# Fitting an antibody to the helical face of a bacterial toxin

The surface this antibody covers is mostly helical, a patch where acidic side chains lie beside a tryptophan and several smaller hydrophobic residues. It belongs to a toxin from Hyphomicrobiales, and the binder is an Fv made of two variable domains, VH and VL.

Toxin sequence: MRFDGYQLTPLAEADLEEIWVYTLNEWSLEQANSYINNVIDAFEGLRDGSKRDRPTDIRSGYLKYAVGSHVIYFWEDANSLIVVRILHGRMDVGRYL

Starting antibody: VH: QVQLQESGPGLVKPSETLSLTCTVSGFISKNLFVHWVRQAPGKGLEWLGVIFYDGIKHYNTPFTSRLTISVDTSKNQFSLKLSSVTAADTAVYYCARLTPFRNSHWGQGTLVTVSS VL: EIVLTQSPDFQSVTPKEKVTITCRASQSVSIFLHWYQQKPDQSPKLLIKHISTLVSGIPSRFSGSGSGTDFTLTINSLEAEDAATYYCQQNFVLPVTFGQGTKLEIK

Predicted starting complex, target first:
Amino acid sequence: MRFDGYQLTPLAEADLEEIWVYTLNEWSLEQANSYINNVIDAFEGLRDGSKRDRPTDIRSGYLKYAVGSHVIYFWEDANSLIVVRILHGRMDVGRYL
Amino acid sequence: QVQLQESGPGLVKPSETLSLTCTVSGFISKNLFVHWVRQAPGKGLEWLGVIFYDGIKHYNTPFTSRLTISVDTSKNQFSLKLSSVTAADTAVYYCARLTPFRNSHWGQGTLVTVSS
Amino acid sequence: EIVLTQSPDFQSVTPKEKVTITCRASQSVSIFLHWYQQKPDQSPKLLIKHISTLVSGIPSRFSGSGSGTDFTLTINSLEAEDAATYYCQQNFVLPVTFGQGTKLEIK
Repeated sequence: MRFDGYQLTPLAEADLEEIWVYTLNEWSLEQANSYINNVIDAFEGLRDGSKRDRPTDIRSGYLKYAVGSHVIYFWEDANSLIVVRILHGRMDVGRYL
Repeated sequence: QVQLQESGPGLVKPSETLSLTCTVSGFISKNLFVHWVRQAPGKGLEWLGVIFYDGIKHYNTPFTSRLTISVDTSKNQFSLKLSSVTAADTAVYYCARLTPFRNSHWGQGTLVTVSS
Repeated sequence: EIVLTQSPDFQSVTPKEKVTITCRASQSVSIFLHWYQQKPDQSPKLLIKHISTLVSGIPSRFSGSGSGTDFTLTINSLEAEDAATYYCQQNFVLPVTFGQGTKLEIK
């Protein structure tokens, strides 16, 4: 177990809600729920260490992990994983971090 | 901050249509959605459905034949209509913003009594 | 649909005692399990979001724990004003569902 738990910042919560609303509107409720479940599973996999992250080139201490069409950006504490943003993979991360 | 307030008649006759409005004020965005929840006297909370600002909606299964939820974006108002009411539909009706990712916001609730 | 089952339905408690309320989900709700307090003639009030995050302004005697399908609300030293009905709620998937409620009374 790599971290004791994880938390989402207010911005990450807003990102996740926007993804859910977008996916629901563009496809279906089932696809929106399935996609969000995959993102949440990625949070847990990062927390327990079963999923491998990558460093970012934007800022020291930031990590990233791709899930579907999005990238999870997070910062780690010795005991906690802090999800900072969840951005579409084609976004300019420098503008949003 | 978002504020929600329910309004409508407090008394509805059996077999008629219950009609409520939820007026939303404060910060408004196209990602806004409103849930409807009711609570019969002395009973628990029962989710009725949700509607999004673009008009997409989902109903709880028991209500699909009687419930209509709608939005008027020009007035920032969300509406609920429940047809063919009986005494079992007597409840406090709430509109609320129940997101999977943020704090919830609830209206004050409005009691609707179904009685002759 | 995810069914939430609370235990107990009712509890009469002496002030200063520790109270534990449980909530079991019929399938995983991930971290999207929340706790509400409701007093007579009032709207539900959010106490704890995402299993264990205390909402600003809520007394620290309230805490939440659990994971996946099994969750607990704890009141470490009950105060008279804590007499209320408590609900767990999930909003991980639609439909949104609530537990049946746990009513706390003060002896």

All structures and binding outcomes here come from computation, not from experiments. Numbering runs sequentially along each chain. Antibody residues always carry VH or VL, and the others belong to the toxin. Each variant is built on the best design so far, called the reference, and compared with it.

## 1. VH H58N and VL I31M

Q: VH His58 in CDR-H2 grazes Leu24, and VL Ile31 in CDR-L1 grazes Tyr6. What happens when they become asparagine and methionine, respectively?

A: Predicted binding is about the same, so the start remains the reference. VH Asn58 brushes Leu29, VL Met31 lies against Leu8 and Ile40, and VH Arg102 adds packing with Glu17. Extra contacts do not necessarily add up to a benefit.

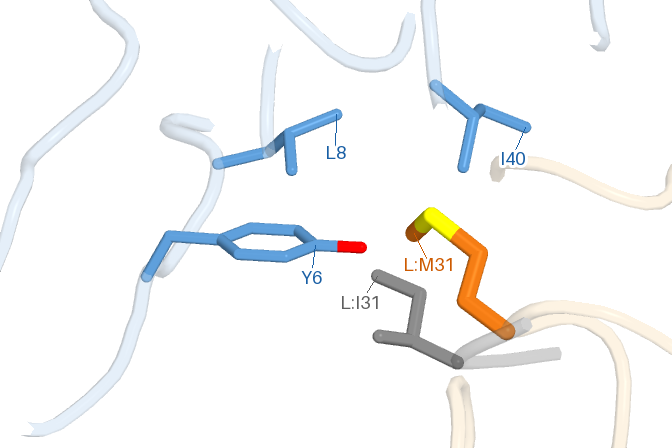
VL I31M near Tyr6, Leu8 and Ile40, with the old side chain gray, the new one orange and toxin residues blue. Here and below, any dashes link polar atoms that lie close in one sampled model; the description keeps to bonds found in a majority of the models.

## 2. VH T99S

Q: VH Thr99 in CDR-H3 only just reaches Glu17. What does removing its methyl group do?

A: This variant is predicted to bind much more tightly and becomes the reference. VH Ser99 hydrogen-bonds to Glu17, while VH Pro100 settles against Trp20 and VH Arg102 against Glu17. The smaller side chain probably lets the hydroxyl aim at the carboxylate and the loop sit closer.

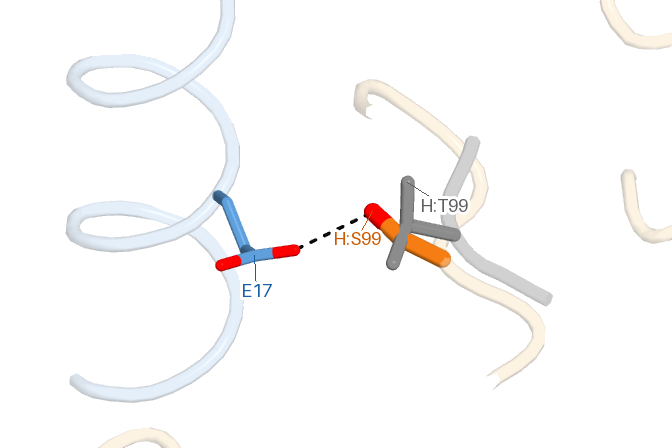
VH T99S beside the toxin's Glu17.

## 3. VH F33I

Q: VH Phe33 in CDR-H1 rests against Glu17, Trp20 and Val21. How does isoleucine compare?

A: It is predicted to bind much more weakly, so phenylalanine stays. VH Ile33 keeps Trp20 and Val21 but loses Glu17. A branched side chain apparently cannot cover what the flat ring does, although both are hydrophobic.

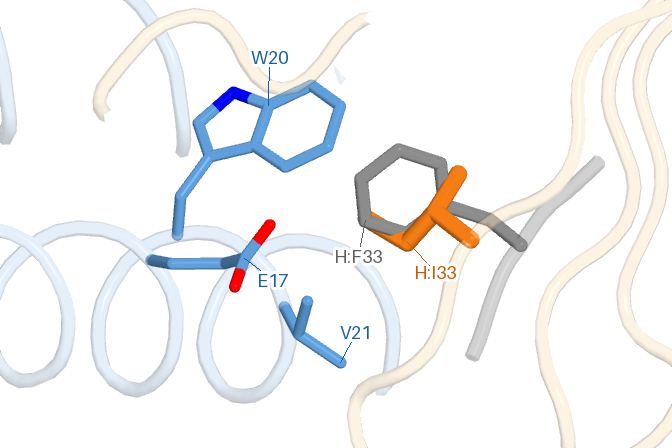
VH F33I with the toxin's Glu17, Trp20 and Val21.

## 4. VL F92L

Q: VL Phe92 in CDR-L3 lies against Asn37. What if it becomes leucine?

A: The variant is predicted to bind more weakly and is set aside. VL Leu92 trades that contact for a backbone hydrogen bond to Asn33, and VH Phe52 picks up Val21. These gains seem not to repay the loss of the ring's packing.

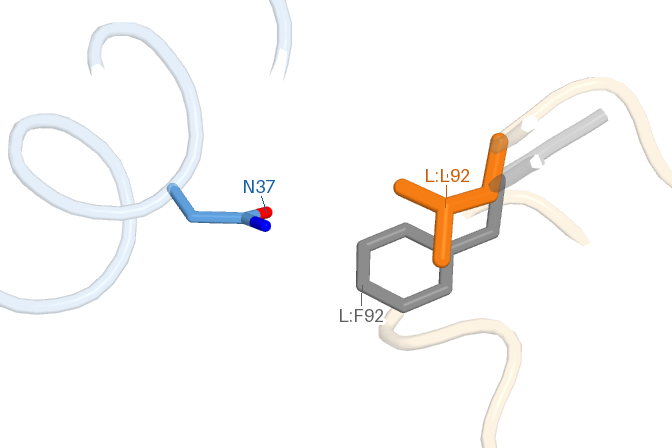
VL F92L next to the toxin's Asn37.

## 5. VH F52L

Q: VH Phe52 in CDR-H2 contacts Trp20 and Leu24. How does leucine fare here?

A: With leucine, the antibody is predicted to bind much more weakly, and the reference stands. VH Leu52 touches Leu24 and Asn25 but no longer Trp20, suggesting that contact between the two aromatic side chains matters.

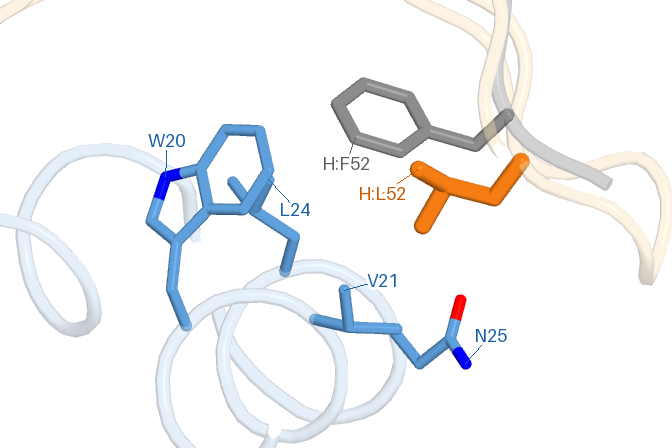
VH F52L among the toxin's Trp20, Val21, Leu24 and Asn25.

## 6. VH P100I and VL I31M

Q: In the reference, VH Pro100 in CDR-H3 sits on Trp20 and VL Ile31 on Ile40. What comes of isoleucine at the first position and methionine at the second?

A: The pair is predicted to bind much more weakly, and neither mutation is kept. Both positions retain their partners, and new contacts include backbone hydrogen bonds to Glu17 from VH Ile100 and VH Phe101. However, VH Phe101 leaves Trp20, and VH Arg102 loses its salt bridge to Glu17. Removing the rigid proline may reshape the loop, though this variant cannot separate the two mutations.

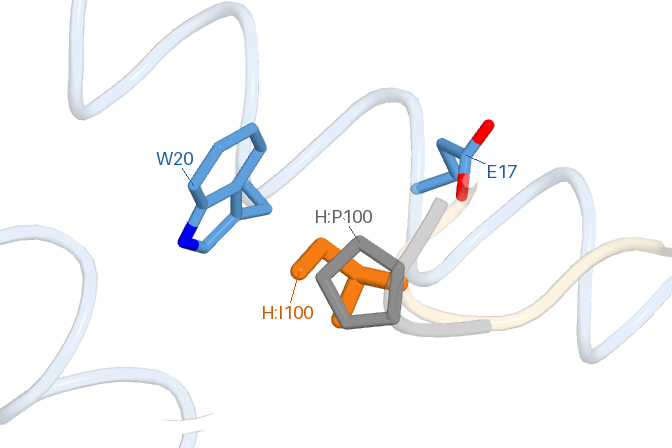
VH P100I with the toxin's Glu17 and Trp20.

## 7. VH H58N

Q: VH His58 now rests against Leu29. What does asparagine do on its own?

A: Predicted binding hardly changes, and the reference is retained. VH Asn58 has no consistent contact with the toxin, which implies that the histidine contributes little.

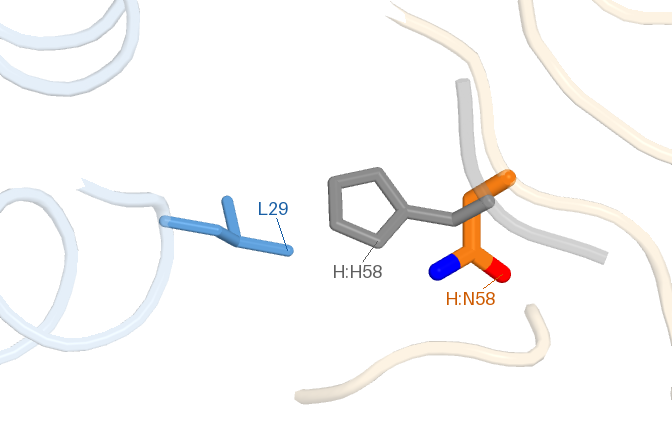
VH H58N near the toxin's Leu29.

## 8. VH N31P and VL I31Y

Q: VH Asn31 in CDR-H1 touches Val21, and VL Ile31 touches Ile40. What follows when they become proline and tyrosine, respectively?

A: This combination is predicted to bind more weakly and is dropped. VH Pro31 only skims Val21, while VL Tyr31 stays on Ile40. Elsewhere, VH Phe52 gains Val21, VL Ser30 hydrogen-bonds to Asn37, and VL Phe92 shifts from Asn37 to Asn33. Either mutation could be responsible for the setback.

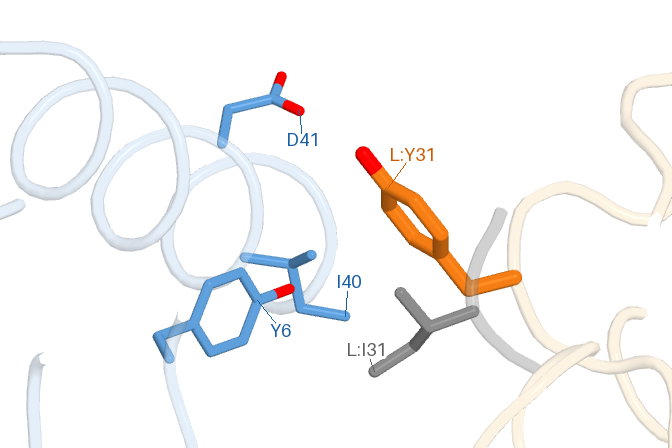
VL I31Y with the toxin's Tyr6, Ile40 and Asp41.

## 9. VH H58Y

Q: What if VH His58, lying against Leu29, becomes tyrosine?

A: The tyrosine variant is predicted to bind more tightly and takes over as the reference. Its partner is still Leu29, so no new contact explains the gain. The larger ring may simply cover the leucine better.

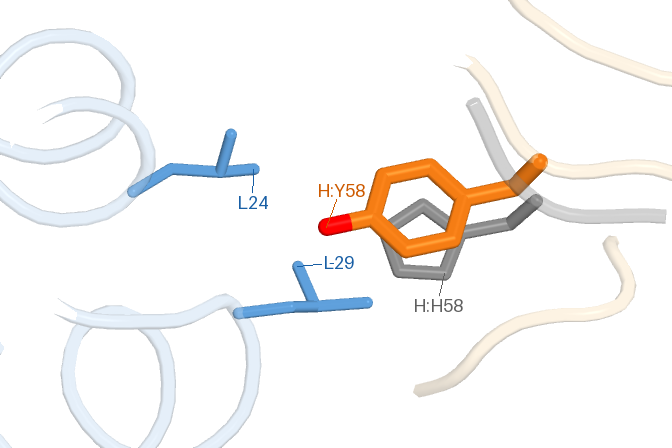
VH H58Y beside the toxin's Leu24 and Leu29.

## 10. VH S99H and VH F101M

Q: In CDR-H3, VH Ser99 hydrogen-bonds to Glu17, and VH Phe101 nestles among Glu13, Leu16, Glu17, Trp20 and Ile36. How do histidine and methionine do in their places?

A: The variant is predicted to bind much more weakly and is not carried forward. Its placement on the toxin is too uncertain to read contacts from. Crowding by the histidine, loss of the phenyl ring, or both are plausible causes.

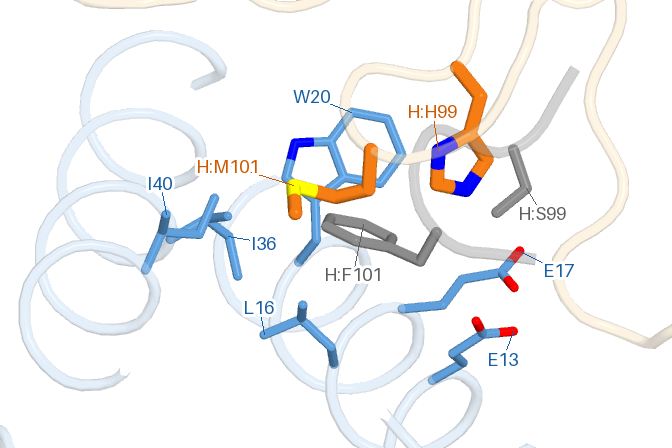
VH S99H and VH F101M with the toxin's Glu13, Leu16, Glu17, Trp20, Ile36 and Ile40.

## 11. VH N31D

Q: VH Asn31 contacts Val21. What does a negatively charged side chain of similar shape do?

A: The variant is predicted to bind about as tightly as the reference, which stays. VH Asp31 keeps Val21 and sits near the like-charged Glu18, but any repulsion appears minor.

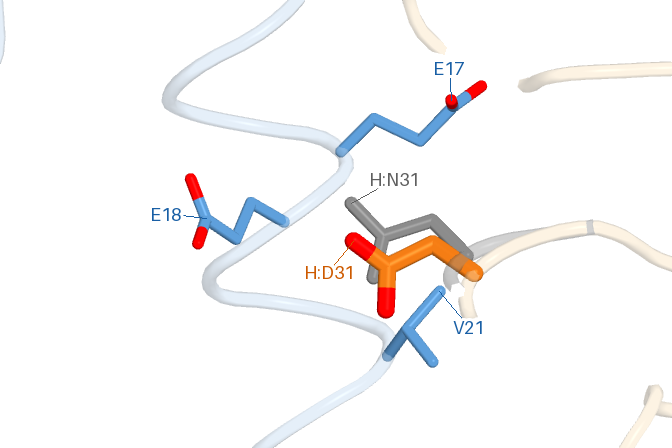
VH N31D near the toxin's Glu17, Glu18 and Val21.

## 12. VH N31Y

Q: What if a bulky tyrosine replaces VH Asn31 beside Val21?

A: Expected binding is essentially level, so asparagine remains. VH Tyr31 packs against both Glu18 and Val21, and VH Phe52 also reaches Val21. The position seems to tolerate extra bulk without rewarding it.

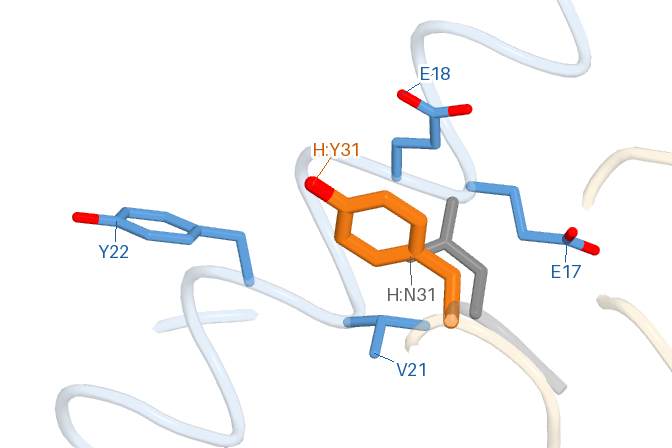
VH N31Y with the toxin's Glu17, Glu18, Val21 and Tyr22.

## 13. VH F52N

Q: VH Phe52 lies across Trp20 and Leu24. What is the effect of a small, polar asparagine?

A: The antibody is predicted to bind much more weakly, so the ring is kept. VH Asn52 makes no lasting contact, VH Phe33 loses Glu17 and Val21, and VH Ile56 loses Leu24. The phenylalanine likely helps seat its neighbors as well as covering Trp20.

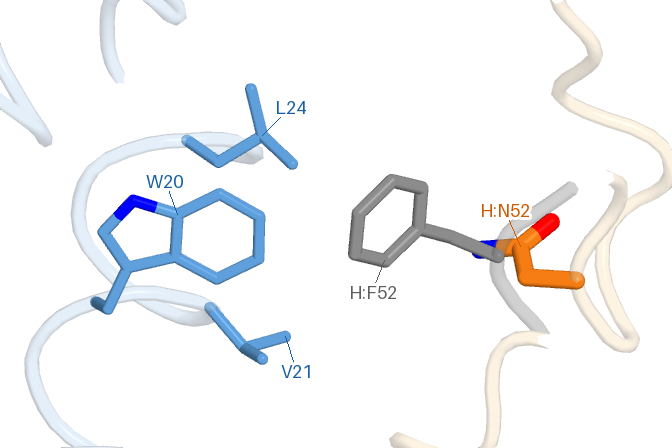
VH F52N with the toxin's Trp20, Val21 and Leu24.

## 14. VH R102Y

Q: VH Arg102 in CDR-H3 runs along Glu13, Ala14 and Glu17, forming a salt bridge with Glu17. How does tyrosine compare?

A: It is predicted to bind much more weakly, and arginine stays. No reliable bound structure emerges, but tyrosine cannot form a salt bridge, so losing the positive charge beside two glutamates is a likely cause.

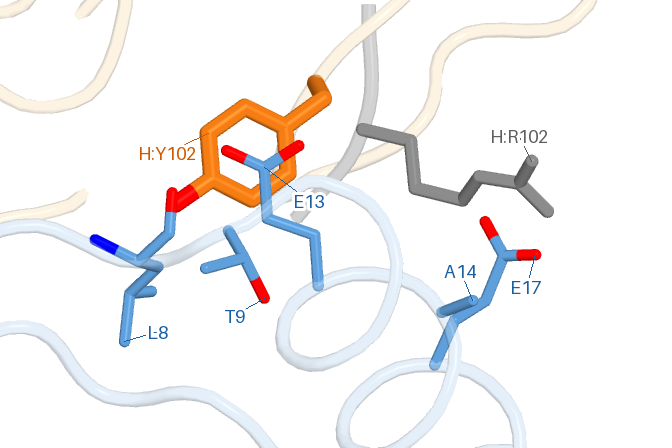
VH R102Y laid onto the reference's pose, near the toxin's Leu8, Thr9, Glu13, Ala14 and Glu17.

## 15. VH P100L

Q: VH Pro100 presses against Trp20. What happens with leucine?

A: This variant is predicted to bind more weakly and is left behind. VH Leu100 still touches Trp20, but VH Phe101 loses its packing with Glu17 and Trp20. Together with variant 6, this suggests that proline holds the neighboring ring in position.

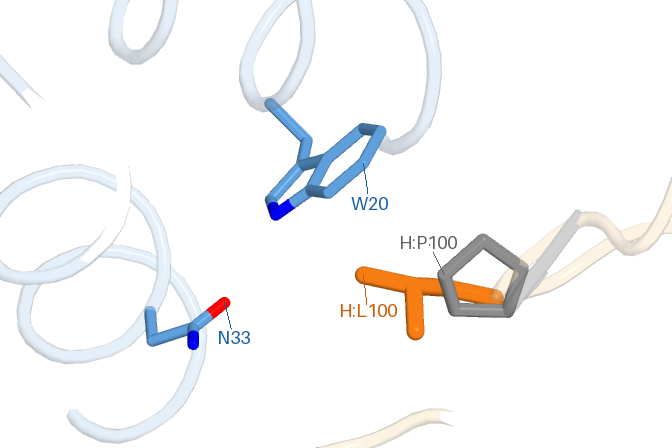
VH P100L beside the toxin's Trp20 and Asn33.

## 16. VH D54S and VL V93E

Q: VH Asp54 in CDR-H2 grazes Asn25, while VL Val93 in CDR-L3 has no regular partner on the toxin. What do serine and glutamate, respectively, bring?

A: The pair is predicted to bind more tightly and becomes the reference. VH Ser54 hydrogen-bonds to Asn25, whereas VL Glu93 finds no stable contact. The new bond is a plausible explanation, but neither mutation is tested alone.

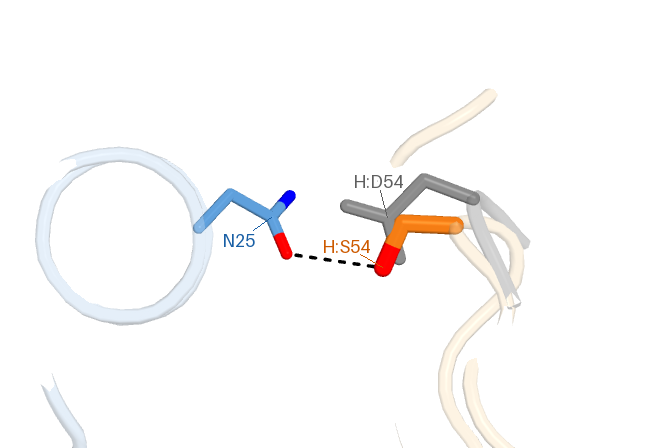
VH D54S next to the toxin's Asn25.

## What this toxin wants from a binder

The best design is variant 16, which carries VH D54S, VH H58Y, VH T99S and VL V93E. It is predicted to bind much more tightly than the start, with a confidently modelled interface.

Final antibody: VH: QVQLQESGPGLVKPSETLSLTCTVSGFISKNLFVHWVRQAPGKGLEWLGVIFYSGIKYYNTPFTSRLTISVDTSKNQFSLKLSSVTAADTAVYYCARLSPFRNSHWGQGTLVTVSS VL: EIVLTQSPDFQSVTPKEKVTITCRASQSVSIFLHWYQQKPDQSPKLLIKHISTLVSGIPSRFSGSGSGTDFTLTINSLEAEDAATYYCQQNFELPVTFGQGTKLEIK

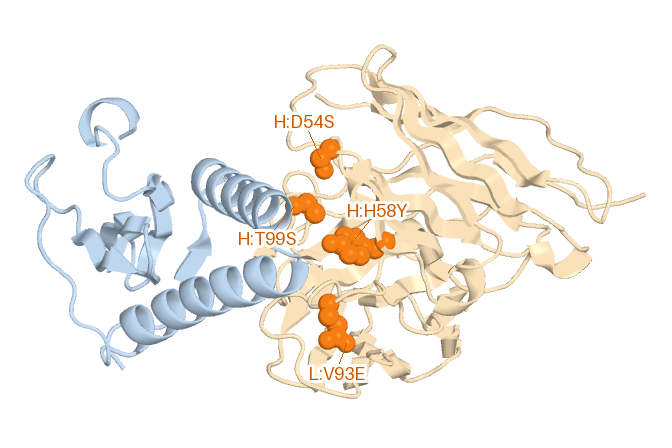
The final complex, with the toxin pale blue, the antibody pale orange and side chains that differ from the start as orange spheres.

Around the toxin's glutamates, the predictions favor positive charges and a small hydrogen-bond donor. VH Arg97, VH Arg102 and VH Ser99 converge on Glu17, and the framework residue VL Lys49 pairs with Glu13.

Around Trp20, they favor aromatic rings at VH Phe33 and VH Phe52, with VH Pro100 apparently steadying CDR-H3. VH Phe101 also looks central from its contacts, though it is never changed alone. Farther out, the preferred choices are VH Tyr58 over Leu29, VL Phe92 and possibly VH Ser54 beside Asn25, while VH Asn31 can give way to aspartate or tyrosine.

The predictions argue against swapping the core rings for aliphatic or polar side chains, enlarging VH Ser99, or replacing VH Pro100 or VH Arg102. They also favor checking a mutation's neighbors, since a side chain can keep its own contact while pulling the next residue off Trp20 or Glu17.